Student: The target is a GFA family protein from Actinomycetota: MAAREASCHCGQLRLEVAGDPFVVSMCHCLACKRRIGSAFGMQAAFTPDQVQIVGSFSDYLRVSDEADRKEHVFHFCPDCGSQVFYTEPDEPDLVVVSVGAFADSSFLPPTESGYDSRRHPWLAVPATIERHDGQ

The starting nanobody, numbered sequentially along its chain, is: QVQLVESGGRLVQTGGSLRLSCAASGDTSRIYSIGWFRQAPGKEREFVAAIFWSEGLTYYADSVAGRFTISRDNAKNTVALQMNSLKPEDTAIYYCAASYSARRRDEFDYWGQGTQVTVSS

Structure prediction before any mutation:
Amino acid sequence: MAAREASCHCGQLRLEVAGDPFVVSMCHCLACKRRIGSAFGMQAAFTPDQVQIVGSFSDYLRVSDEADRKEHVFHFCPDCGSQVFYTEPDEPDLVVVSVGAFADSSFLPPTESGYDSRRHPWLAVPATIERHDGQ
Amino acid sequence: QVQLVESGGRLVQTGGSLRLSCAASGDTSRIYSIGWFRQAPGKEREFVAAIFWSEGLTYYADSVAGRFTISRDNAKNTVALQMNSLKPEDTAIYYCAASYSARRRDEFDYWGQGTQVTVSS
């Protein structure tokens, strides 16, 4: 029902998104912090049928240092550098969009906080959030 | 190892519609993405639309968004491009192309021979 748009900083890479994400999560892992240049990551997960992409994007493949060796393909605007979404080859039903790319302060709050032990000590999260030390 | 055969290109009038098809054969299990490019006379080849093979996630060039729709028929290993509201600037040879790797998604490895689409005023 709800229609949303996420975009890169310059606006040429856009995602048209239908409906709600099935999870919104924070991530405090150091890799996410480096990738986005922020104190934490914020992601919203959708299925492919909810998302249509318009514009150009480049890919960065990262293989996890964890035992599972999971692959993440980060898709970013080649003109302005913003990473807007990522996919996982082993999870074909998953499209993960950066919450910040919606530029919408009314976007759904996170329900999970991953790598929570690496969260900056000054950063509070909602009291009911599901906290994980990994993943 | 994958072979791609396009069909459906023809002459149509401005405002008309046309459906292109691409049949994939051979080792299709390794396809990461498959889609369409086009090249007009005197211009560089440009991306049109593609679909992530496994996920079904579709992506489009800005110039065709809202007018063209890409789809895949998993049972037939075919990819279709439905082209609506055609304009003279859509005139080009349309190529089906496939990529086997996320690392080289911008560089498609396998190409068909192309099918001519001509949109008359």

Tutor: All structures and binding effects here come from computed models of the complex, and none is measured.

Student: In the first round, does p.Arg105Tyr in CDR3 leave predicted affinity intact?

Tutor: It actually increases, so this variant becomes the parent. Arg105 forms a salt bridge with target Asp59 and contacts target Phe57. Tyrosine gives up the bridge, but packs and hydrogen-bonds with target Ser56 and pairs backbones with Phe57. Binder residues 102 to 104 also gain contacts with target Ser58 and Asp59, so a better-seated loop probably outweighs the lost charge pair.

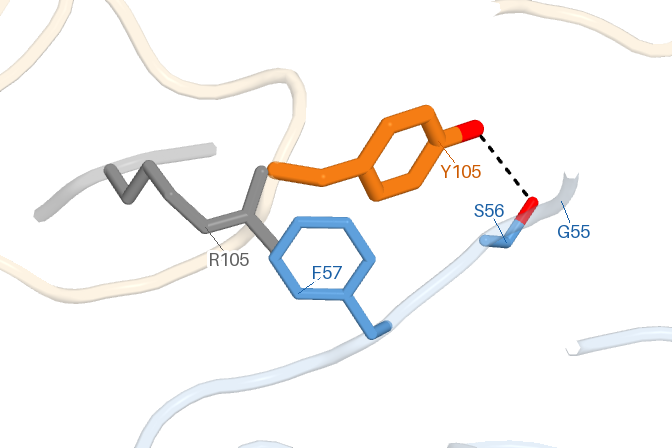
p.Arg105Tyr by target Ser56 and Phe57, with the old binder laid onto the new pose, the old side chain gray, the new one orange and target residues blue. The close-ups each come from a single predicted structure, whose polar contacts are dashed; the text counts only contacts that most of the models share.

Student: Is the target expected to be bound less tightly after p.Glu55Asp in CDR2?

Tutor: Yes, far less tightly. Glu55 rests on target Pro92. Aspartate keeps that contact and adds target Pro48, but the binder loses contacts elsewhere, with Pro48 through Leu57, and with target Val73 and Ser58 through CDR3. The shorter side chain may hold its charge too close to the nonpolar prolines.

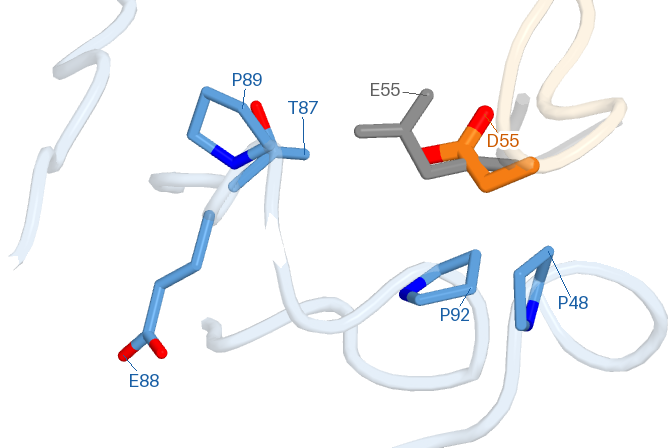
p.Glu55Asp near target Pro48 and Pro92.

Student: Summarise the predicted binding consequence of p.Tyr59Phe in CDR2.

Tutor: Reduced binding. Both rings lie against target Ile53 and Phe57, yet without the hydroxyl, CDR3 loses its recently gained contacts with target Ser58 and Asp59. The hydroxyl may help position the binder, though the contacts don't show how.

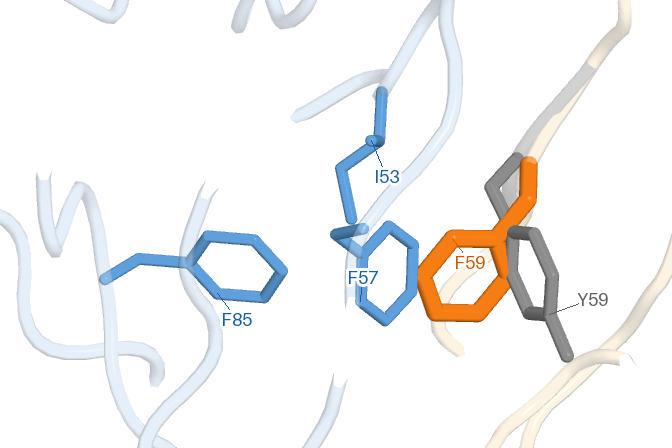
p.Tyr59Phe beside target Ile53 and Phe57.

Student: Does combining p.Tyr32Phe in CDR1 with p.Tyr59Lys sacrifice modelled binding strength?

Tutor: Yes, a great deal, and no reliable complex is predicted. In the parent, Tyr32 only grazes target Asp59, Val73, His75 and Thr87, while Tyr59 packs on target Ile53 and Phe57. Replacing that ring with a charge seems the likelier cause, but this round cannot separate the edits.

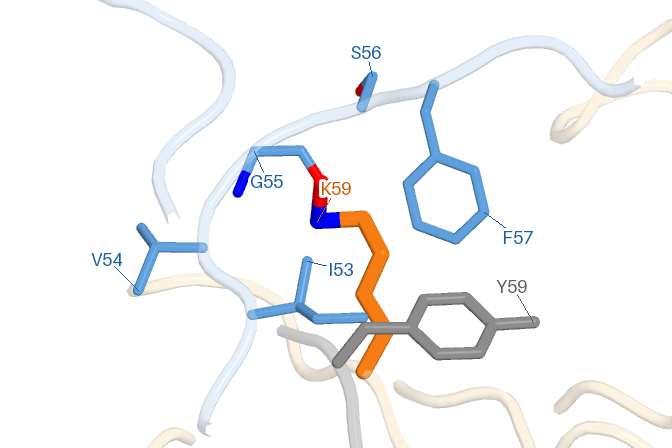
p.Tyr59Lys near target Ile53 and Phe57.

Student: Does p.Ala102Pro in CDR3 give the target a stronger predicted partner than the parent?

Tutor: Yes, a stronger one, and it is the new parent. Proline keeps alanine's contacts with target Asp59 and Val73 and reaches target Leu61, while binder Arg103 gains another backbone hydrogen bond to Asp59. The ring plausibly adds nonpolar surface and stiffens the loop in a useful shape.

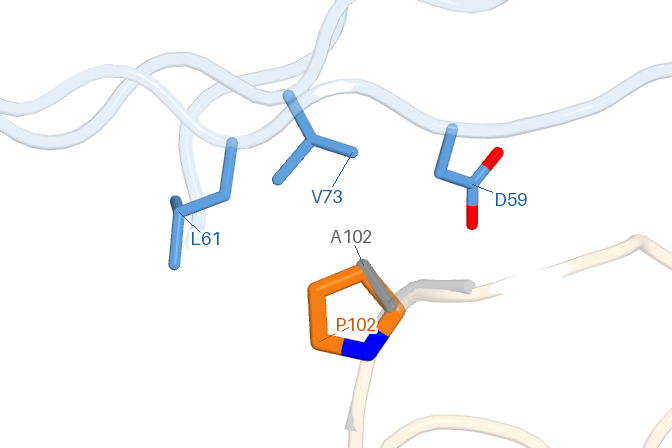
p.Ala102Pro by target Asp59, Leu61 and Val73.

Student: How does p.Phe52Tyr in CDR2 compare with the parent in predicted affinity?

Tutor: It falls far short. Phe52 sits against target Phe57 and His75, and with tyrosine the binder finds no dependable placement. There may be no room or hydrogen-bond partner for the added hydroxyl.

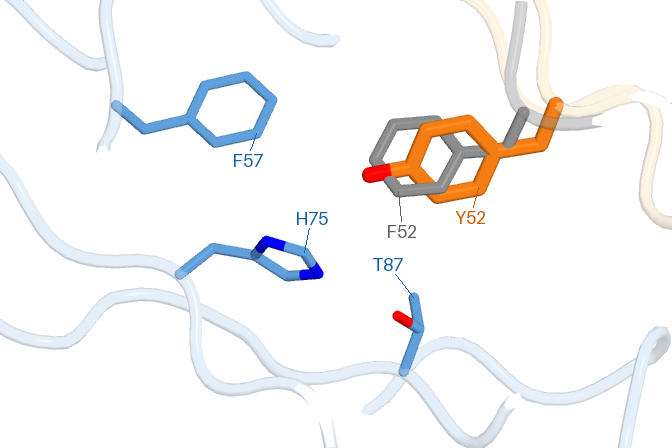
p.Phe52Tyr near target Phe57, His75 and Thr87.

Student: Does p.Glu55Arg leave computed affinity intact?

Tutor: No, it drops sharply. Glutamate's contact with target Pro92 gives way to an uncertain pose. Acidic target residues lie nearby, but reversing the charge evidently doesn't exploit them. Arginine may be too bulky and polar for this spot.

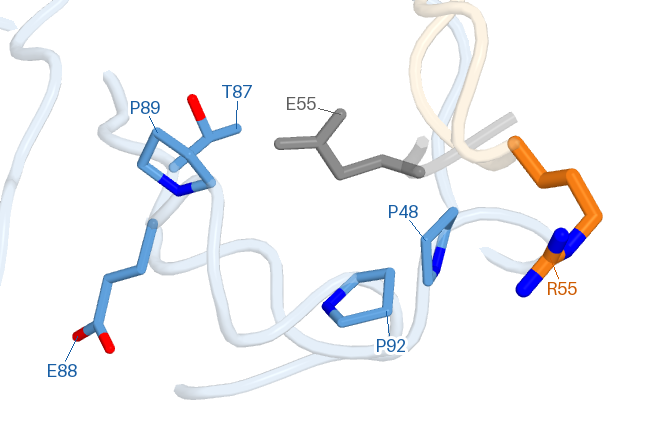
p.Glu55Arg laid onto the parent's pose, near target Pro48, Glu88 and Pro92.

Student: Is the target modelled as bound less tightly after p.Phe52Leu together with p.Glu55Asp?

Tutor: Yes, far less tightly, with no trustworthy pose. Leucine removes the aromatic ring that meets target Phe57 and His75, and aspartate shortens the side chain on target Pro92. Since p.Glu55Asp already does badly alone, we can't tell how much leucine contributes.

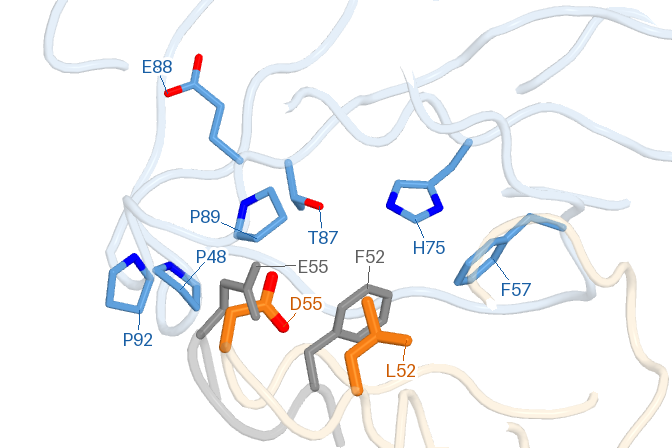
p.Phe52Leu and p.Glu55Asp among target Pro48, Phe57, His75 and Pro92.

Student: What is the predicted binding consequence of p.Leu57Tyr in CDR2?

Tutor: Greatly reduced binding. Binder Leu57 nestles among target Pro48, Val51, Ile53, Phe85 and Val95, and tyrosine yields no convincing complex. This hydrophobic pocket probably fits a branched aliphatic side chain but not a long ring with a polar tip.

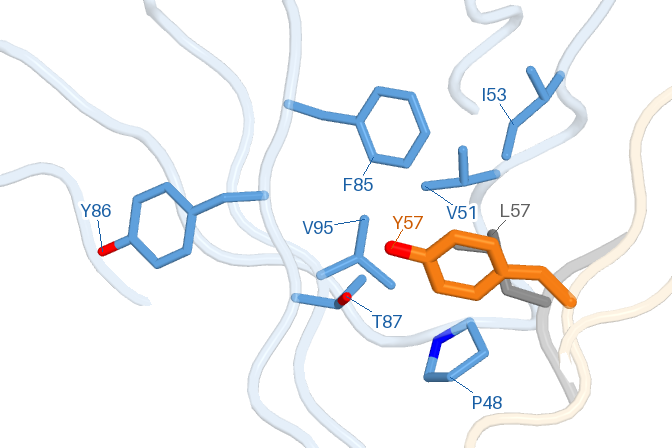
p.Leu57Tyr among target Pro48, Val51, Ile53, Phe85 and Val95.

Student: Does p.Tyr59Asp sacrifice expected binding strength?

Tutor: Yes, heavily. The ring covering target Ile53 and Phe57 is gone, and the model cannot settle on a pose. A short carboxylate offers little packing and is costly to bury against such nonpolar residues, which likely explains the loss.

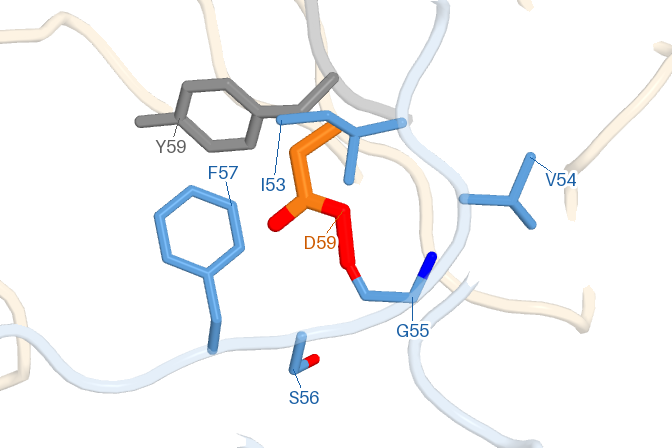
p.Tyr59Asp near target Ile53 and Phe57.

Student: Does p.Pro102Ile make a stronger partner in the predictions?

Tutor: No, a weaker one. Isoleucine touches the same target residues, Asp59, Leu61 and Val73. Binder Tyr32 gains a hydrogen bond to Asp59, but Arg103 loses the one that arrived with proline. That suggests proline's value lies more in shaping the backbone than in hydrophobicity.

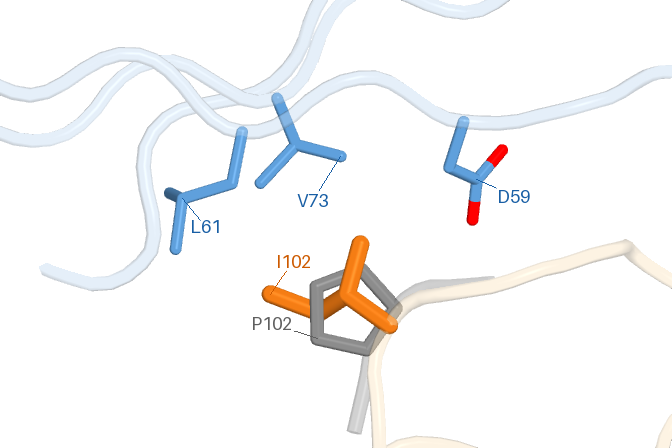
p.Pro102Ile by target Asp59, Leu61 and Val73.

Student: How does p.Tyr59Lys on its own compare with the parent in modelled affinity?

Tutor: It falls far short, again without a credible pose. Lysine's flexible, charged chain seems a poor substitute for a flat ring on target Ile53 and Phe57. This edit could therefore account for the earlier result with p.Tyr32Phe, whose own effect stays unknown.

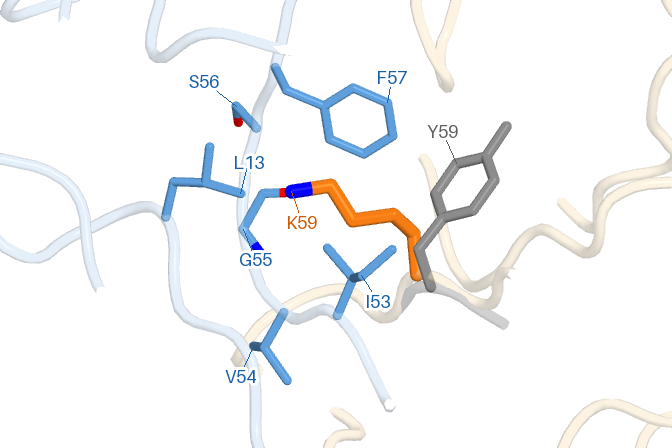
p.Tyr59Lys laid onto the parent's pose, near target Ile53 and Phe57.

Student: Does p.Glu55Ile leave predicted affinity intact?

Tutor: Yes, it is about the same, and the parent stays. Isoleucine keeps the contact with target Pro92 and adds target Thr87. So the negative charge appears dispensable and a medium-sized nonpolar side chain is tolerated, though the extra contact brings no clear gain.

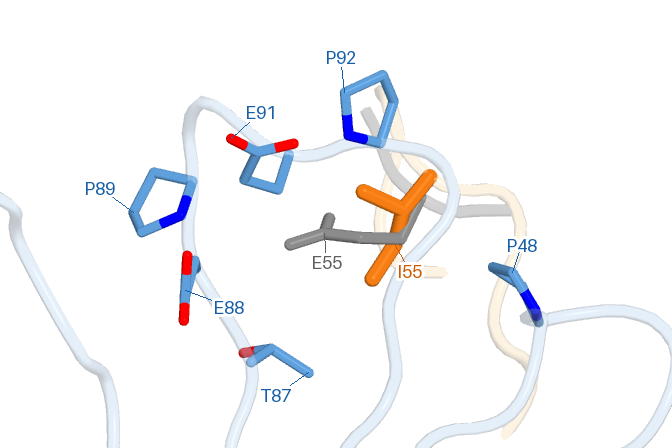
p.Glu55Ile by target Thr87 and Pro92.

Student: Is the target expected to be bound less tightly after p.Thr58Tyr in CDR2?

Tutor: Yes, less tightly. Either residue makes the same backbone-to-backbone hydrogen bond with Ile53, in a target strand, and the ring adds no contact. The contacts don't explain the decline.

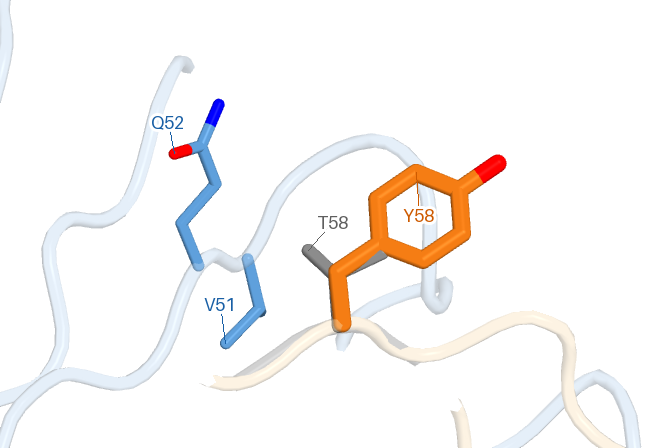
p.Thr58Tyr near target Val51 and Gln52.

Student: Summarise the computed effect of p.Arg103Lys in CDR3.

Tutor: Reduced binding. Lysine retains both the positive charge and the backbone hydrogen bonds to target Asp59. The predictions prefer arginine, for a reason these unchanged contacts don't reveal.

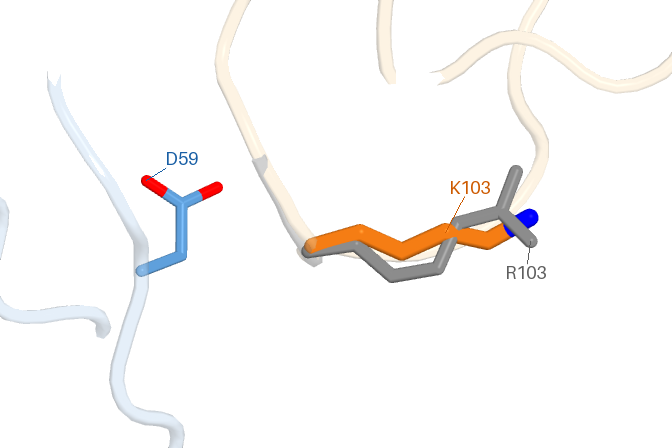
p.Arg103Lys beside target Asp59.

Student: Does p.Ser33Arg in CDR1 sacrifice predicted binding strength?

Tutor: No, strength improves, making this the parent. Ser33 has no consistent contact, whereas arginine reaches target Asp59 and forms a salt bridge. Binder Arg104 also gains a backbone hydrogen bond to it. CDR1 now supplies the charge pairing given up at position 105 while Tyr105 stays in place, which probably explains the gain.

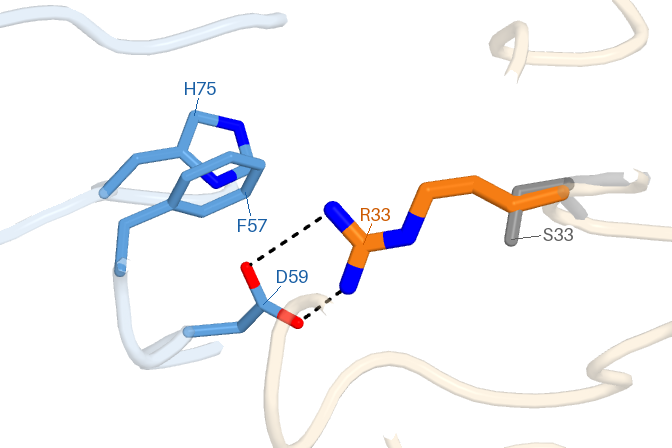
p.Ser33Arg near target Phe57, Asp59 and His75.

Student: Does p.Tyr59Trp give the target a stronger modelled partner?

Tutor: No, a far weaker one. Tryptophan still packs on target Ile53 and Phe57 and adds a hydrogen bond to the backbone of target Gly55. Binder Phe52 and Tyr60 gain contacts too. However, binder Leu57 loses target Phe85, and Arg103 and Arg104 lose backbone hydrogen bonds to target Asp59. The larger ring seems to shift the binder, buying local contacts at the expense of more useful ones.

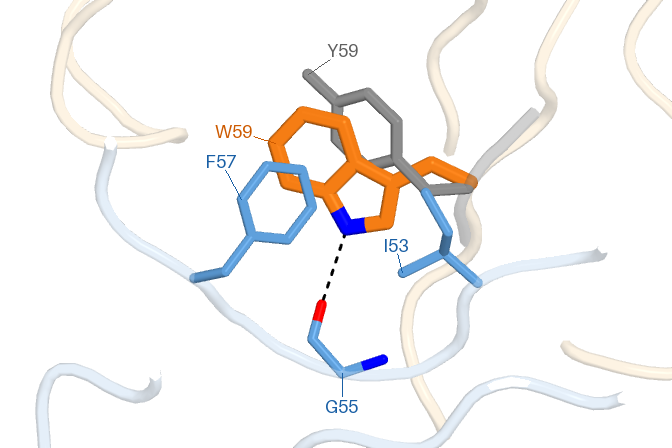
p.Tyr59Trp by target Ile53, Gly55 and Phe57.

Student: How does p.Glu55Leu with p.Thr58Lys compare with the parent in predicted affinity?

Tutor: It outperforms the parent, and both edits are kept. Where glutamate meets only target Pro92, leucine also covers Pro48 and Thr87. Lys58 preserves the backbone bond to target Ile53, while binder Arg104 loses its bond to target Asp59. Leucine's broader packing is a plausible cause, but isoleucine there is merely neutral and neither edit is tried alone, so the credit belongs to the pair.

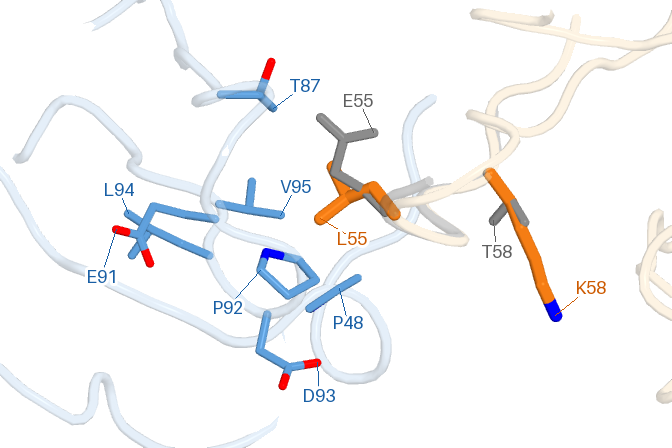
p.Glu55Leu and p.Thr58Lys with target Pro48, Thr87, Pro92 and Val95.

Student: Which design is best overall?

Tutor: That one, carrying p.Ser33Arg, p.Glu55Leu, p.Thr58Lys, p.Ala102Pro and p.Arg105Tyr. It is predicted to bind far better than the start, with a confidently modelled interface. Its sequence is: QVQLVESGGRLVQTGGSLRLSCAASGDTSRIYRIGWFRQAPGKEREFVAAIFWSLGLKYYADSVAGRFTISRDNAKNTVALQMNSLKPEDTAIYYCAASYSPRRYDEFDYWGQGTQVTVSS

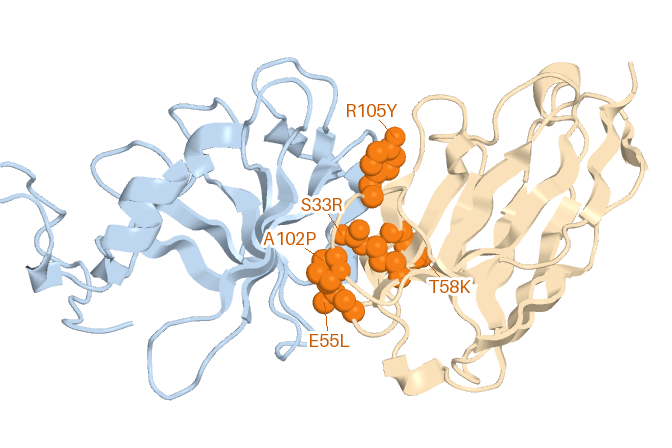
The whole final complex, with the target pale blue, the binder pale orange and side chains that differ from the start as orange spheres.

Student: What does this target want from a binder?

Tutor: The predictions favor a closely fitted CDR2: Phe52 against target Phe57 and His75, Leu57 in the hydrophobic pocket, and Tyr59 over target Ile53 and Phe57. Position 55 accepts a medium-sized aliphatic side chain by target Pro92, with leucine best when paired with Lys58. The backbones of binder Lys58 and Tyr60 bond to target Ile53. In the framework, Asp62 forms a salt bridge with target Arg14 and Ala65 touches target Val54, though neither position is varied.

Around target Ser56 to Asp59, the predictions favor Tyr105 for packing and hydrogen bonds, Pro102 apparently for loop shape, Arg103 over lysine, and Arg33 for the salt bridge.

They disfavor tyrosine at binder positions 52, 57 and 58, aspartate or arginine at 55, isoleucine in place of Pro102, and every replacement tried for Tyr59, whether charged, larger or just missing the hydroxyl. Added contacts are a poor bargain in these models when they cost the pocket packing or CDR3's backbone pairing with the target.